# Shaping a helical minibinder against a DUF4251 protein

The target was a DUF4251 domain-containing protein from Flavobacteriaceae, and the sequence used may represent just one domain of it. Its binding site lay across β-strands and neighbouring loops, a surface mixing hydrophobic, polar and charged side chains.

Target sequence: MKTKLITTMVCLLITSILCGQTKAEERIIKEQSSEKQYLKIKEMVNSGAFRVDVKFVQPMGGSSINRYGDGYYLKISSKTVECNLPYFGEVHTSGYGNGRGIVLDATYENYEVNCKDKKQKIVIKFKANNELENYDIILTVFKNGNSSFSVQSINRNTISYSGKISSIS

Starting binder: SAEYERRKARLTERNGRIQKRLRRRLDRARKRGDRKLAKRVKKRMMLTNMDFLGALGNLSDEYGVQ

Modelled complex:
């Protein structure tokens, strides 16, 4: 009789609805997890106390260089920036580019934090100097803790770095 | 892994093409004396390189590469 056909069609509809609900639940859980990751990164950055341990170095016009585990870093705490960074690139004034890295231990200036919530990233800008040079630094922090920053000076070609951010504790 | 190396190569190649295009734009802006455009293009080149490094970091995390 036609009752078996109606029962079969109802079963197919129920199966389709359940599959759609499962996919919607997975998407919601994924979005909630992503938001939690981003909130933790925002808390870390807003604490003003964090470090980026360098993995990749990107010279201007060159290939990326893996320096994972070599102890290079950028550290922000309170009102200060500390870094020890390798440098590869052209130097526009004598003496700076012959294997000499970028070393800072200074009070930073013009510190700006811009949270790009829709893109789930944070952009941090500041200035710092040592006895030799003035530097402009832009740091981007992603929700998974991967970070990249550029170091700009009138005396050198701009260089970029990437690595992992962590809290100072 | 061979998949990691292929994807790394594709990211690197894409960024290379973008940087090459932006370099040509920068050179044209400098030749015309358009200082506003030159500054904007330089900033774009820098930000694109930073995004590329972020993508490399994500890729190495996905494959567990140090």
């Amino acid at each position: 009789m036609k009752t078996k056909l109606i029962t079969t069609m109802v079963c197919l509809l129920i199966t389709s609805i359940l599959c759609g609900q499962t996919k919607a639940e997975e998407r919601i859980i994924k979005e909630q997890s992503s938001e939690k990751q981003y909130l933790k990164i925002k808390e870390m950055v807003n604490s003003g106390a964090f470090r980026v341990d360098v993995k990749f170095v990107q010279p201007m016009g060159g290939s990326s260089i893996n320096r994972y585990g070599d102890g290079y870093y950028l550290k922000i705490s309170s009102k200060t920036v500390e870094c020890n960074l390798p440098y590869f690139g052209e130097v526009h004034t004598s003496g700076y580019g012959n294997g000499r890295g970028i070393v800072l231990d200074a009070t930073y200036e013009n510190y700006e934090v811009n949270c790009k919530d829709k893109k789930q990233k944070i952009v941090i800008k500041f200035k710092a100097n040592n006895e030799l040079e003035n530097y402009d630094i832009i740091l981007t922090v992603f929700k998974n803790g991967n970070s990249s920053f550029s170091v700009q000076s009138i005396n050198r070609n701009t260089i970029s770095y990437s690595g992992k951010i962590s809290s100072i504790s | 892994s061979a998949e990691y190396e292929r994807r790394k190569a594709r990211l690197t190649e894409r960024n290379g093409r973008i940087q090459k295009r932006l370099r040509r734009r920068l050179d044209r802006a400098r030749k015309r004396g358009d200082r506003k455009l030159a500054k904007r293009v330089k900033k774009r080149m820098m930000l694109t390189n930073m995004d590329f490094l972020g993508a490399l970091g994500n890729l190495s995390d996905e494959y567990g590469v140090q």

The binder had 66 residues in two helices and a short tail, and it met the target through the second helix and the tail. All structures and binding outcomes described here were computed, and none was measured. Each mutant was made from the best design so far and compared with it.

## The second helix and the tail

The first mutant combined D51E and S60Y. Binder Asp51 had grazed target Lys121 and Phe142, while Ser60 hydrogen-bonded to target Lys55. The variant was predicted to bind less avidly than the starting design and was dropped. It gave no reliable model of the complex. Tyrosine may have been too large to replace serine's hydrogen bond, but the two replacements were not separated.

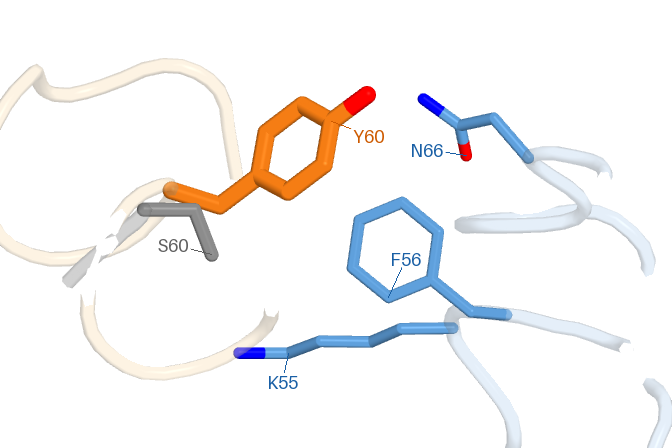
S60Y near target Lys55, Phe56 and Asn66, with the old side chain in gray, the new one in orange and target residues in blue. Throughout, dashed lines are the polar contacts of just the one model drawn; a bond that most other predictions lack is treated as absent in the text.

G57L replaced a binder glycine that only brushed target Phe56 and Asn146. Predicted binding was greatly enhanced, and this became the best design so far. Leu57 nestled against target Lys55, Phe56, Asn146, Ser162 and Gly163. It probably filled space that glycine had left empty, and leucine also tends to stabilize a helix.

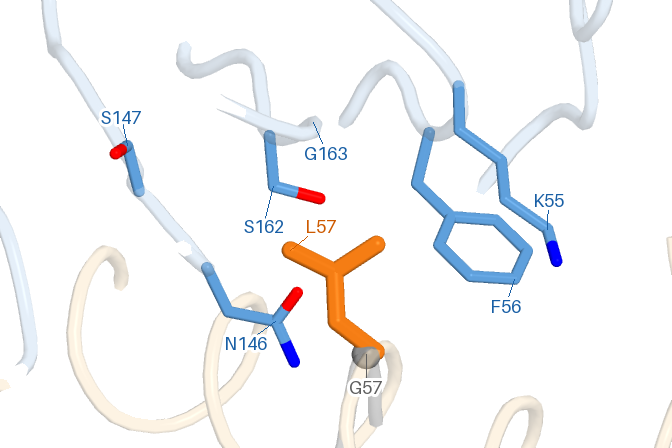
G57L among target Lys55, Phe56, Asn146, Ser162 and Gly163.

L57R put arginine in place of the leucine lying between target Phe56 and Asn146. The variant showed sharply reduced binding in the prediction, so leucine stayed. No dependable pose emerged. A long, positively charged side chain was presumably hard to bury so near target Lys55 and Lys164.

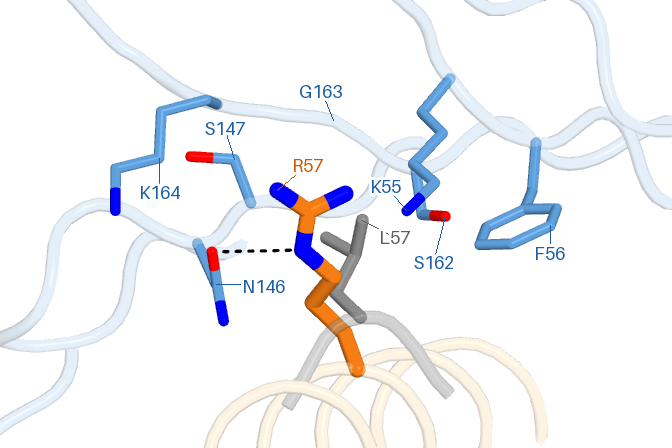
L57R near target Lys55, Phe56, Asn146 and Lys164.

Y4V, S60T, D61L and Q66Y came together. Binder Tyr4 had skimmed target Phe56, Ser60 had met Lys55 and Phe56, Asp61 had hydrogen-bonded to Asn146, and Gln66 had touched Asn66 and Tyr68. With these replacements, the binder was expected to bind much worse, and they were discarded. The complex could not be modelled with confidence. Leucine cannot reproduce aspartate's side-chain hydrogen bond, though any of the replacements could have contributed.

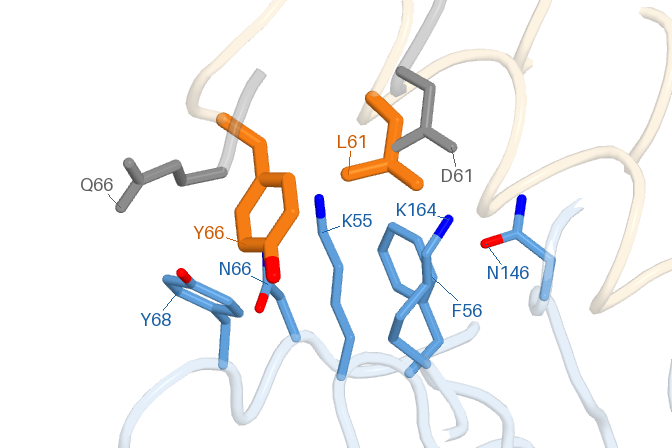
Q66Y and D61L, with the variant laid onto the earlier design's pose, near target Lys55, Asn66, Tyr68, Asn146 and Lys164.

The next mutant carried F52M, L56Q, N58Y and Q66A. Binder Phe52 had lightly touched target Gln58, Leu56 had rested on Phe56, Asn58 had hydrogen-bonded to Asn144 and Asn146, and Gln66 had met Asn66 and Tyr68. The variant was predicted to bind far less avidly and was rejected. Met52 leaned on target Gln58, and Gln56 added a hydrogen bond to target Ser64. However, Tyr58 lost the bond to target Asn146 and Ala66 the backbone bond to target Asn66, losses that may have outweighed the gains.

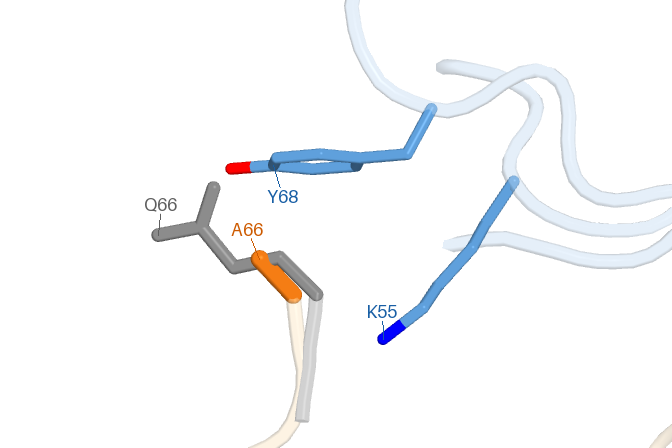
Q66A beside target Lys55 and Tyr68.

## The Ile138 patch

R23Q and L47F altered two marginal contacts, binder Arg23 with target Met60 and binder Leu47 with target Ile138. Modelled binding was enhanced, and both replacements were carried forward. Gln23 made no lasting target contact, whereas Phe47 settled onto Ile138. Better coverage of that hydrophobic side chain was a plausible reason, but neither replacement was tested alone.

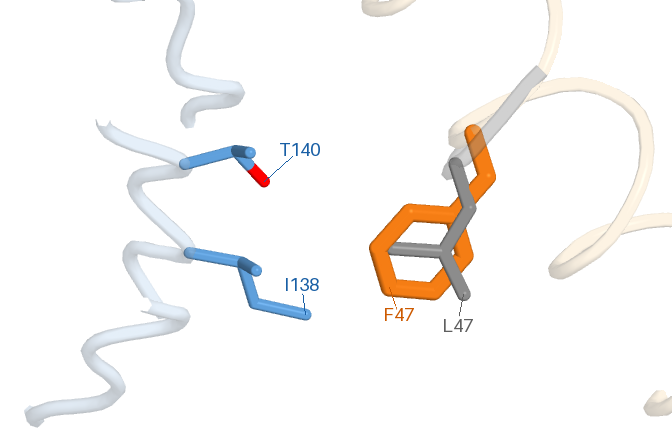
L47F beside target Ile138 and Thr140.

## Between Phe56 and Asn146, and along the tail

L57R was tried on this new background, where binder Leu57 still touched target Lys55, Phe56, Asn146, Ser162 and Gly163. The variant showed greatly reduced predicted binding and was set aside. Again there was no trustworthy pose, consistent with a site unsuited to a long, charged side chain.

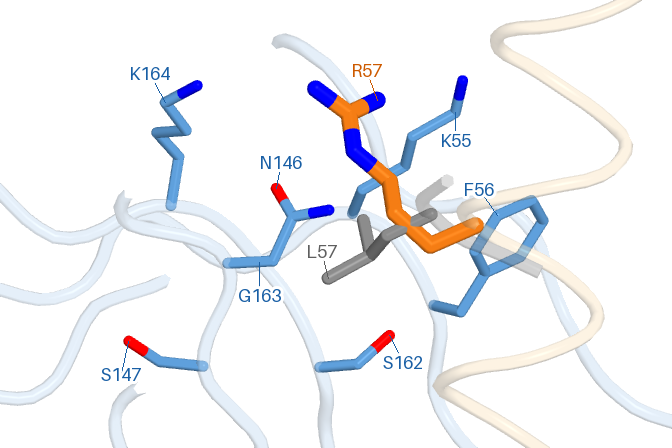
L57R among target Lys55, Phe56, Ser162, Gly163 and Lys164.

L57Y exchanged the same leucine, with the same neighbours, for an aromatic residue. With tyrosine there, the binder was expected to bind much worse, and it was not kept. Tyr57 reached target Lys164 but lost Ser162. Binder Ser60 gained contact with target Phe56, while Asp61 lost its hydrogen bond to target Asn146. The ring probably could not sit where leucine had.

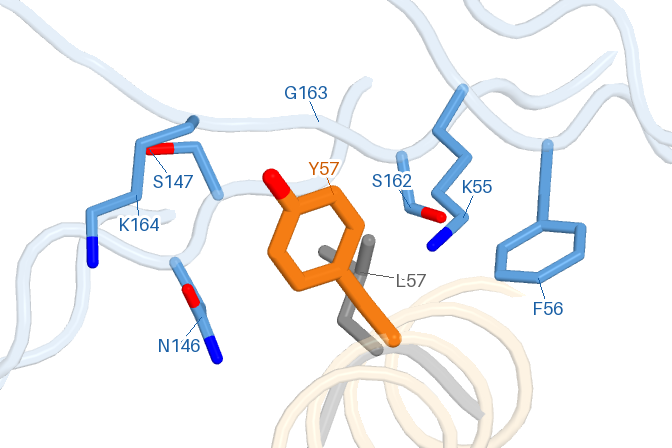
L57Y near target Phe56, Asn146, Ser162 and Lys164.

L57F offered the ring without its hydroxyl, again replacing the leucine that spanned target Phe56, Asn146 and Ser162. This variant was predicted to bind far less avidly, and leucine remained. Phe57 likewise traded target Ser162 for Lys164, although the bond from Asp61 was not lost. That pointed to the ring's size and shape as the shared difficulty.

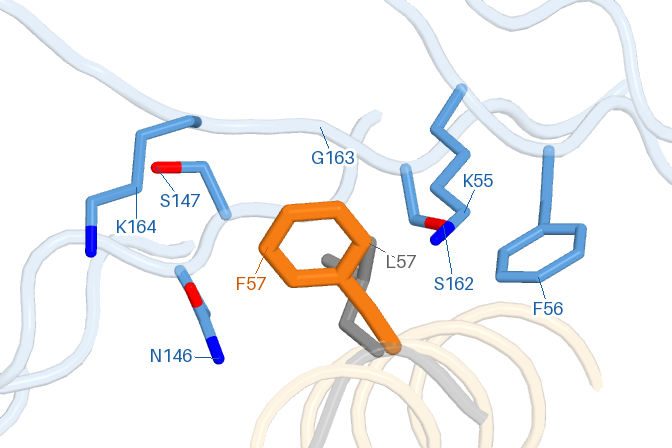
L57F near target Phe56, Asn146, Ser162 and Lys164.

F52W was paired with V65P. Binder Phe52 had lain against target Gln58, and the backbone of Val65 had hydrogen-bonded to target Lys55. Predicted binding was severely diminished, and neither was retained. No convincing complex was obtained. Proline lacks a backbone NH and restricts the chain, so it may have disturbed the tail, but tryptophan's bulk was an equally possible cause.

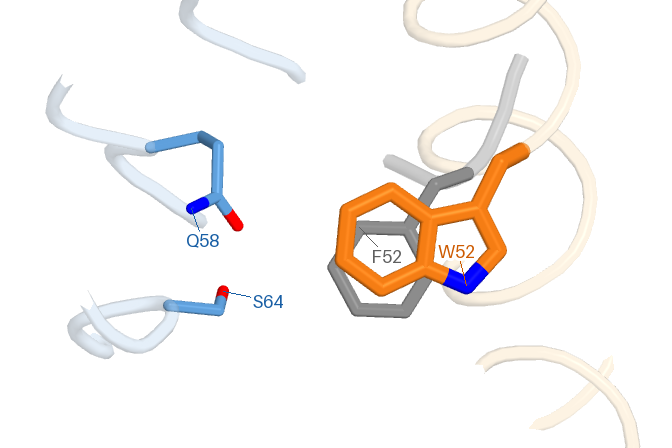
F52W near target Gln58 and Ser64.

L57I swapped the leucine touching target Lys55, Phe56, Asn146, Ser162 and Gly163 for its isomer. The variant showed reduced binding in the model and was dropped. Ile57 kept those neighbours except Ser162, which both aromatic residues had also missed. Hydrophobicity alone was apparently insufficient, and leucine's branch point, farther from the backbone, seemed to fit better.

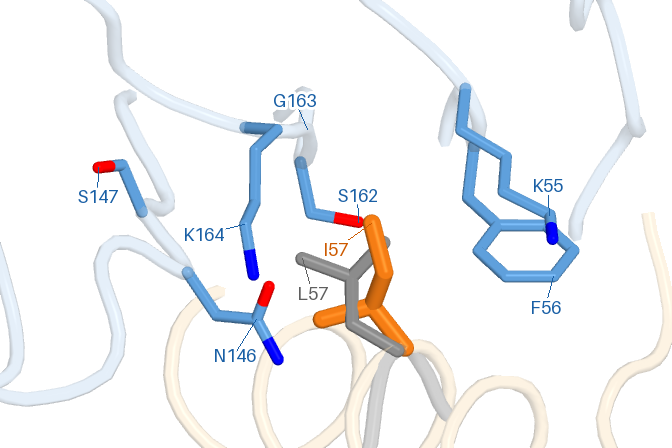
L57I among target Lys55, Phe56, Asn146, Ser162 and Gly163.

Q66I changed the binder's terminal glutamine, which made a backbone hydrogen bond to target Asn66 and both touched and hydrogen-bonded to target Tyr68. With isoleucine, the binder was predicted to bind worse, so glutamine stayed. Ile66 preserved the backbone bond and the contact with Tyr68, but not the hydrogen bond to it. Binder Phe52 also left target Gln58. A polar side chain probably suited this end, although glutamine's bond to Tyr68 was not present in every model.

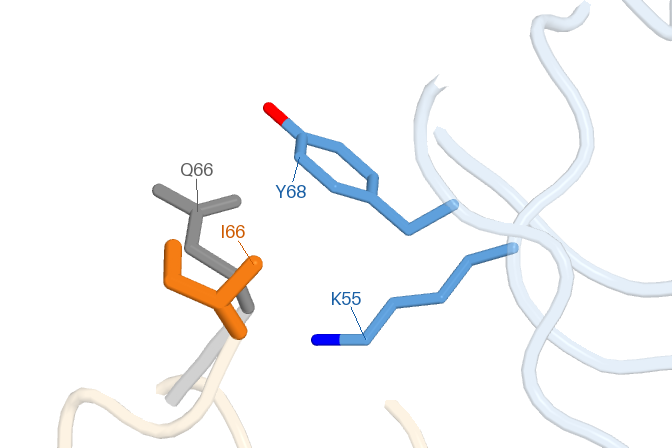
Q66I beside target Lys55 and Tyr68.

## The strand face around Ser148 and its borders

M50L replaced a binder methionine that covered target Ile138, Ser148, Phe149 and Ser150 and made a backbone hydrogen bond to Ser148. The variant was predicted to bind more avidly and became the best design so far. Leu50 kept Ser148, including the bond, and Phe149, but lost the others. Elsewhere, binder Phe47 reached target Val123, Asn49 exchanged simple contact with target Gln58 for a hydrogen bond, and Asp51 formed a salt bridge with target Lys121. Binder Met46 and Phe52 lost target Gln152 and Gln58, respectively. Leucine's own contacts did not explain the gain, which may have come from the helix resettling.

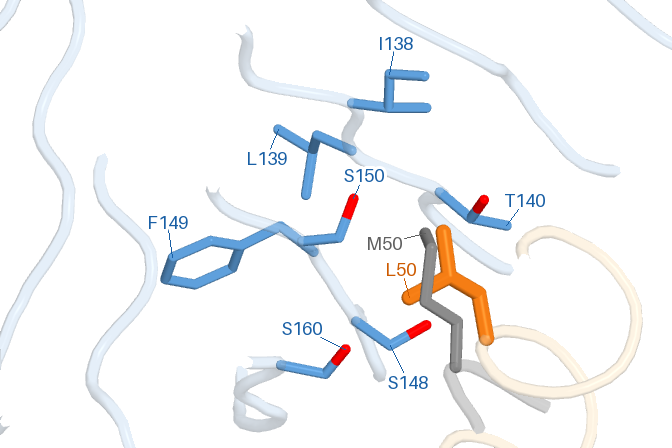
M50L over target Ile138, Ser148, Phe149 and Ser150.

M46Y, L50F, L57S and S60W followed together. Binder Met46 had touched target Ile138, Leu50 had covered Ser148 and Phe149, Leu57 had sat between Phe56 and Asn146, and Ser60 had bonded to Lys55. Computed binding was greatly diminished, and the mutant was discarded. Its placement on the target was uncertain. Shrinking position 57 while adding large rings nearby could have left both a gap and crowding.

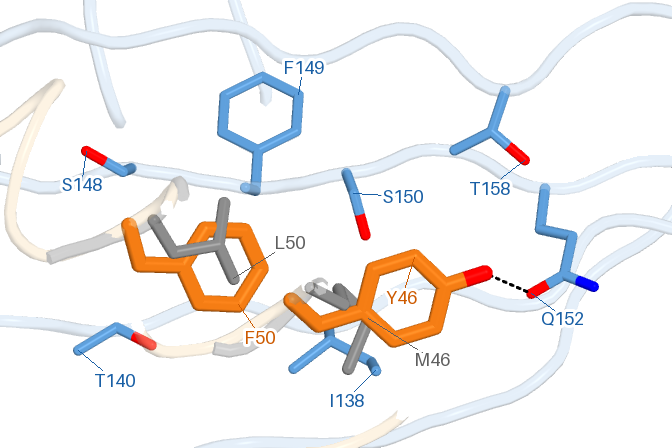
L50F and M46Y near target Ile138, Ser148, Ser150, Gln152 and Thr158.

F47M replaced the binder ring resting on target Val123 and Ile138. The variant showed essentially unchanged predicted binding, and phenylalanine was retained. Met47 kept only Val123, but binder Leu50 picked up target Ile138 and Met46 regained target Gln152. Neighbouring side chains seemed able to compensate, so a ring was probably not essential.

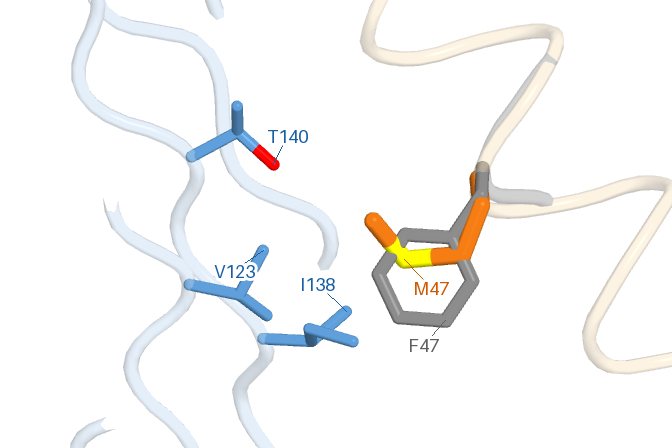
F47M beside target Val123, Ile138 and Thr140.

L53H came with Q66L. Binder Leu53 had touched target Gln58 and Ser148, while Gln66 had hydrogen-bonded to target Asn66 and Tyr68. With both replacements, the binder was expected to bind much worse, and they were dropped. His53 lost target Ser148, Leu66 lost the hydrogen bond to target Tyr68, and binder Asn49 lost its bond to target Gln58. The change at 66 resembled Q66I, and a polar ring at 53 may have added to the cost.

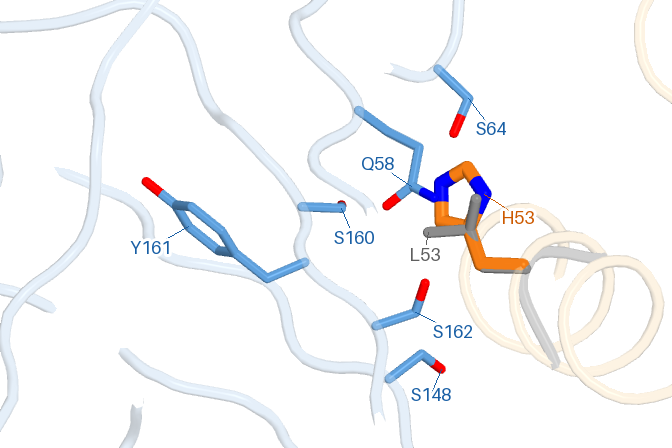
L53H near target Gln58, Ser148, Ser160 and Ser162.

## The first helix and the middle of the second

N15H changed a first-helix asparagine that had no persistent target contact. The variant was predicted to bind about as well as the best design so far and was not adopted. His15 also stayed clear of the target, which probably explained the indifference.

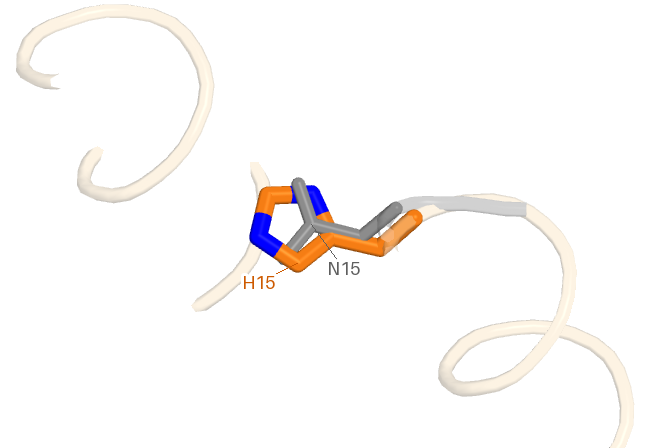
N15H, with no target residue close enough to be drawn.

F47K, G54A, L57G and Y63F were then combined. Binder Phe47 had covered target Val123 and Ile138, Gly54 had grazed Phe142 and Ser148, and Leu57 had filled the space beside Phe56. Binder Tyr63 had no regular partner. Predicted binding was strongly diminished, and none was kept. No reliable pose was found. Undoing G57L was a likely contributor, and lysine may have suited the hydrophobic patch poorly.

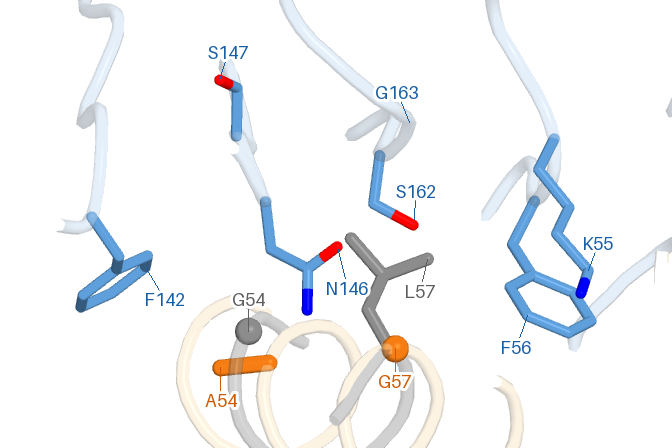
L57G and G54A near target Lys55, Phe56, Phe142, Asn146 and Ser162.

Another mutant joined N15H, L50M, L53I and G54V. Binder Asn15 had stood clear of the target, Leu50 had met target Ser148 and Phe149, Leu53 had touched Gln58 and Ser148, and Gly54 had skimmed Phe142 and Ser148. The variant showed improved predicted binding, and all four replacements were kept.

His15 just reached target Gln58, and Met50 recovered target Ile138 and Ser150. Ile53 contacted target Phe56, Gln58, Ser160, Tyr161 and Ser162, with a backbone hydrogen bond to Ser162, while Val54 rested against target Phe142 and Ser148. Binder Met45 gained target Met60, and Met46 moved from target Ile138 to Gln152 and Thr158. Binder Phe47 lost target Val123, and Asn49 its earlier bond to target Gln58. Since N15H alone was predicted to be neutral and leucine had previously been favored at 50, fuller packing at 53 and 54 was the likeliest explanation, though neither was isolated.

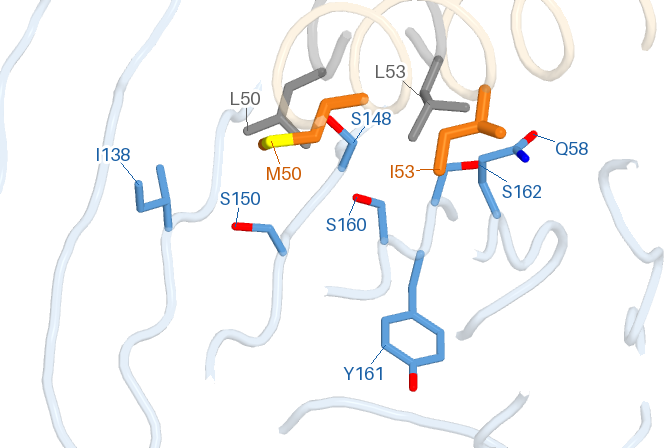
L50M and L53I over target Gln58, Ile138, Ser148, Ser150, Ser160 and Ser162.

## The interface as a whole

That last mutant was the best overall, with a confidently modelled interface and much stronger predicted binding than the start. It differed from the start by N15H, R23Q, L47F, L53I, G54V and G57L.

Final binder: SAEYERRKARLTERHGRIQKRLQRRLDRARKRGDRKLAKRVKKRMMFTNMDFIVALLNLSDEYGVQ

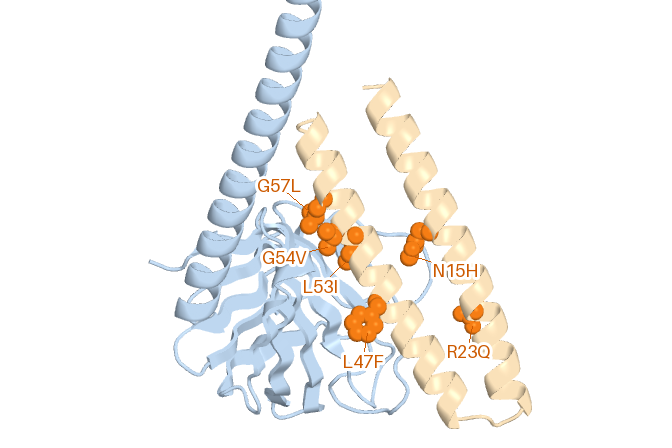
The final complex, with the target in pale blue, the binder in pale orange and side chains that differ from the start as orange spheres.

The predictions favored an aliphatic ridge along the binder's second helix. The clearest preference was for leucine at 57, between target Phe56, Asn146 and Ser162. Glycine, arginine and aromatic rings fared much worse there, and even isoleucine fell short. Ile53 and Val54 were favored as part of a combination, covering the strands from target Phe56 to Phe142. Position 50 took leucine or methionine over target Ser148, depending on its neighbours, and 47 accepted phenylalanine or methionine. Binder Met45, Met46 and Leu56 extended the nonpolar contact.

Around this ridge, the predictions favored keeping the polar partners: binder Asn49 by target Gln58 and the backbone of Pro59 and Met60, Asn58 by target Asn144 and Asn146, Ser60 by target Lys55, and Asp61 by target Asn146 and Lys164. In the tail, they favored Val65 with its backbone bond to target Lys55, and glutamine over isoleucine at 66. Bulky or nonpolar replacements at 58, 60 and 61, and proline at 65, appeared only in unfavorable combinations, so the case for avoiding each of them was more tentative.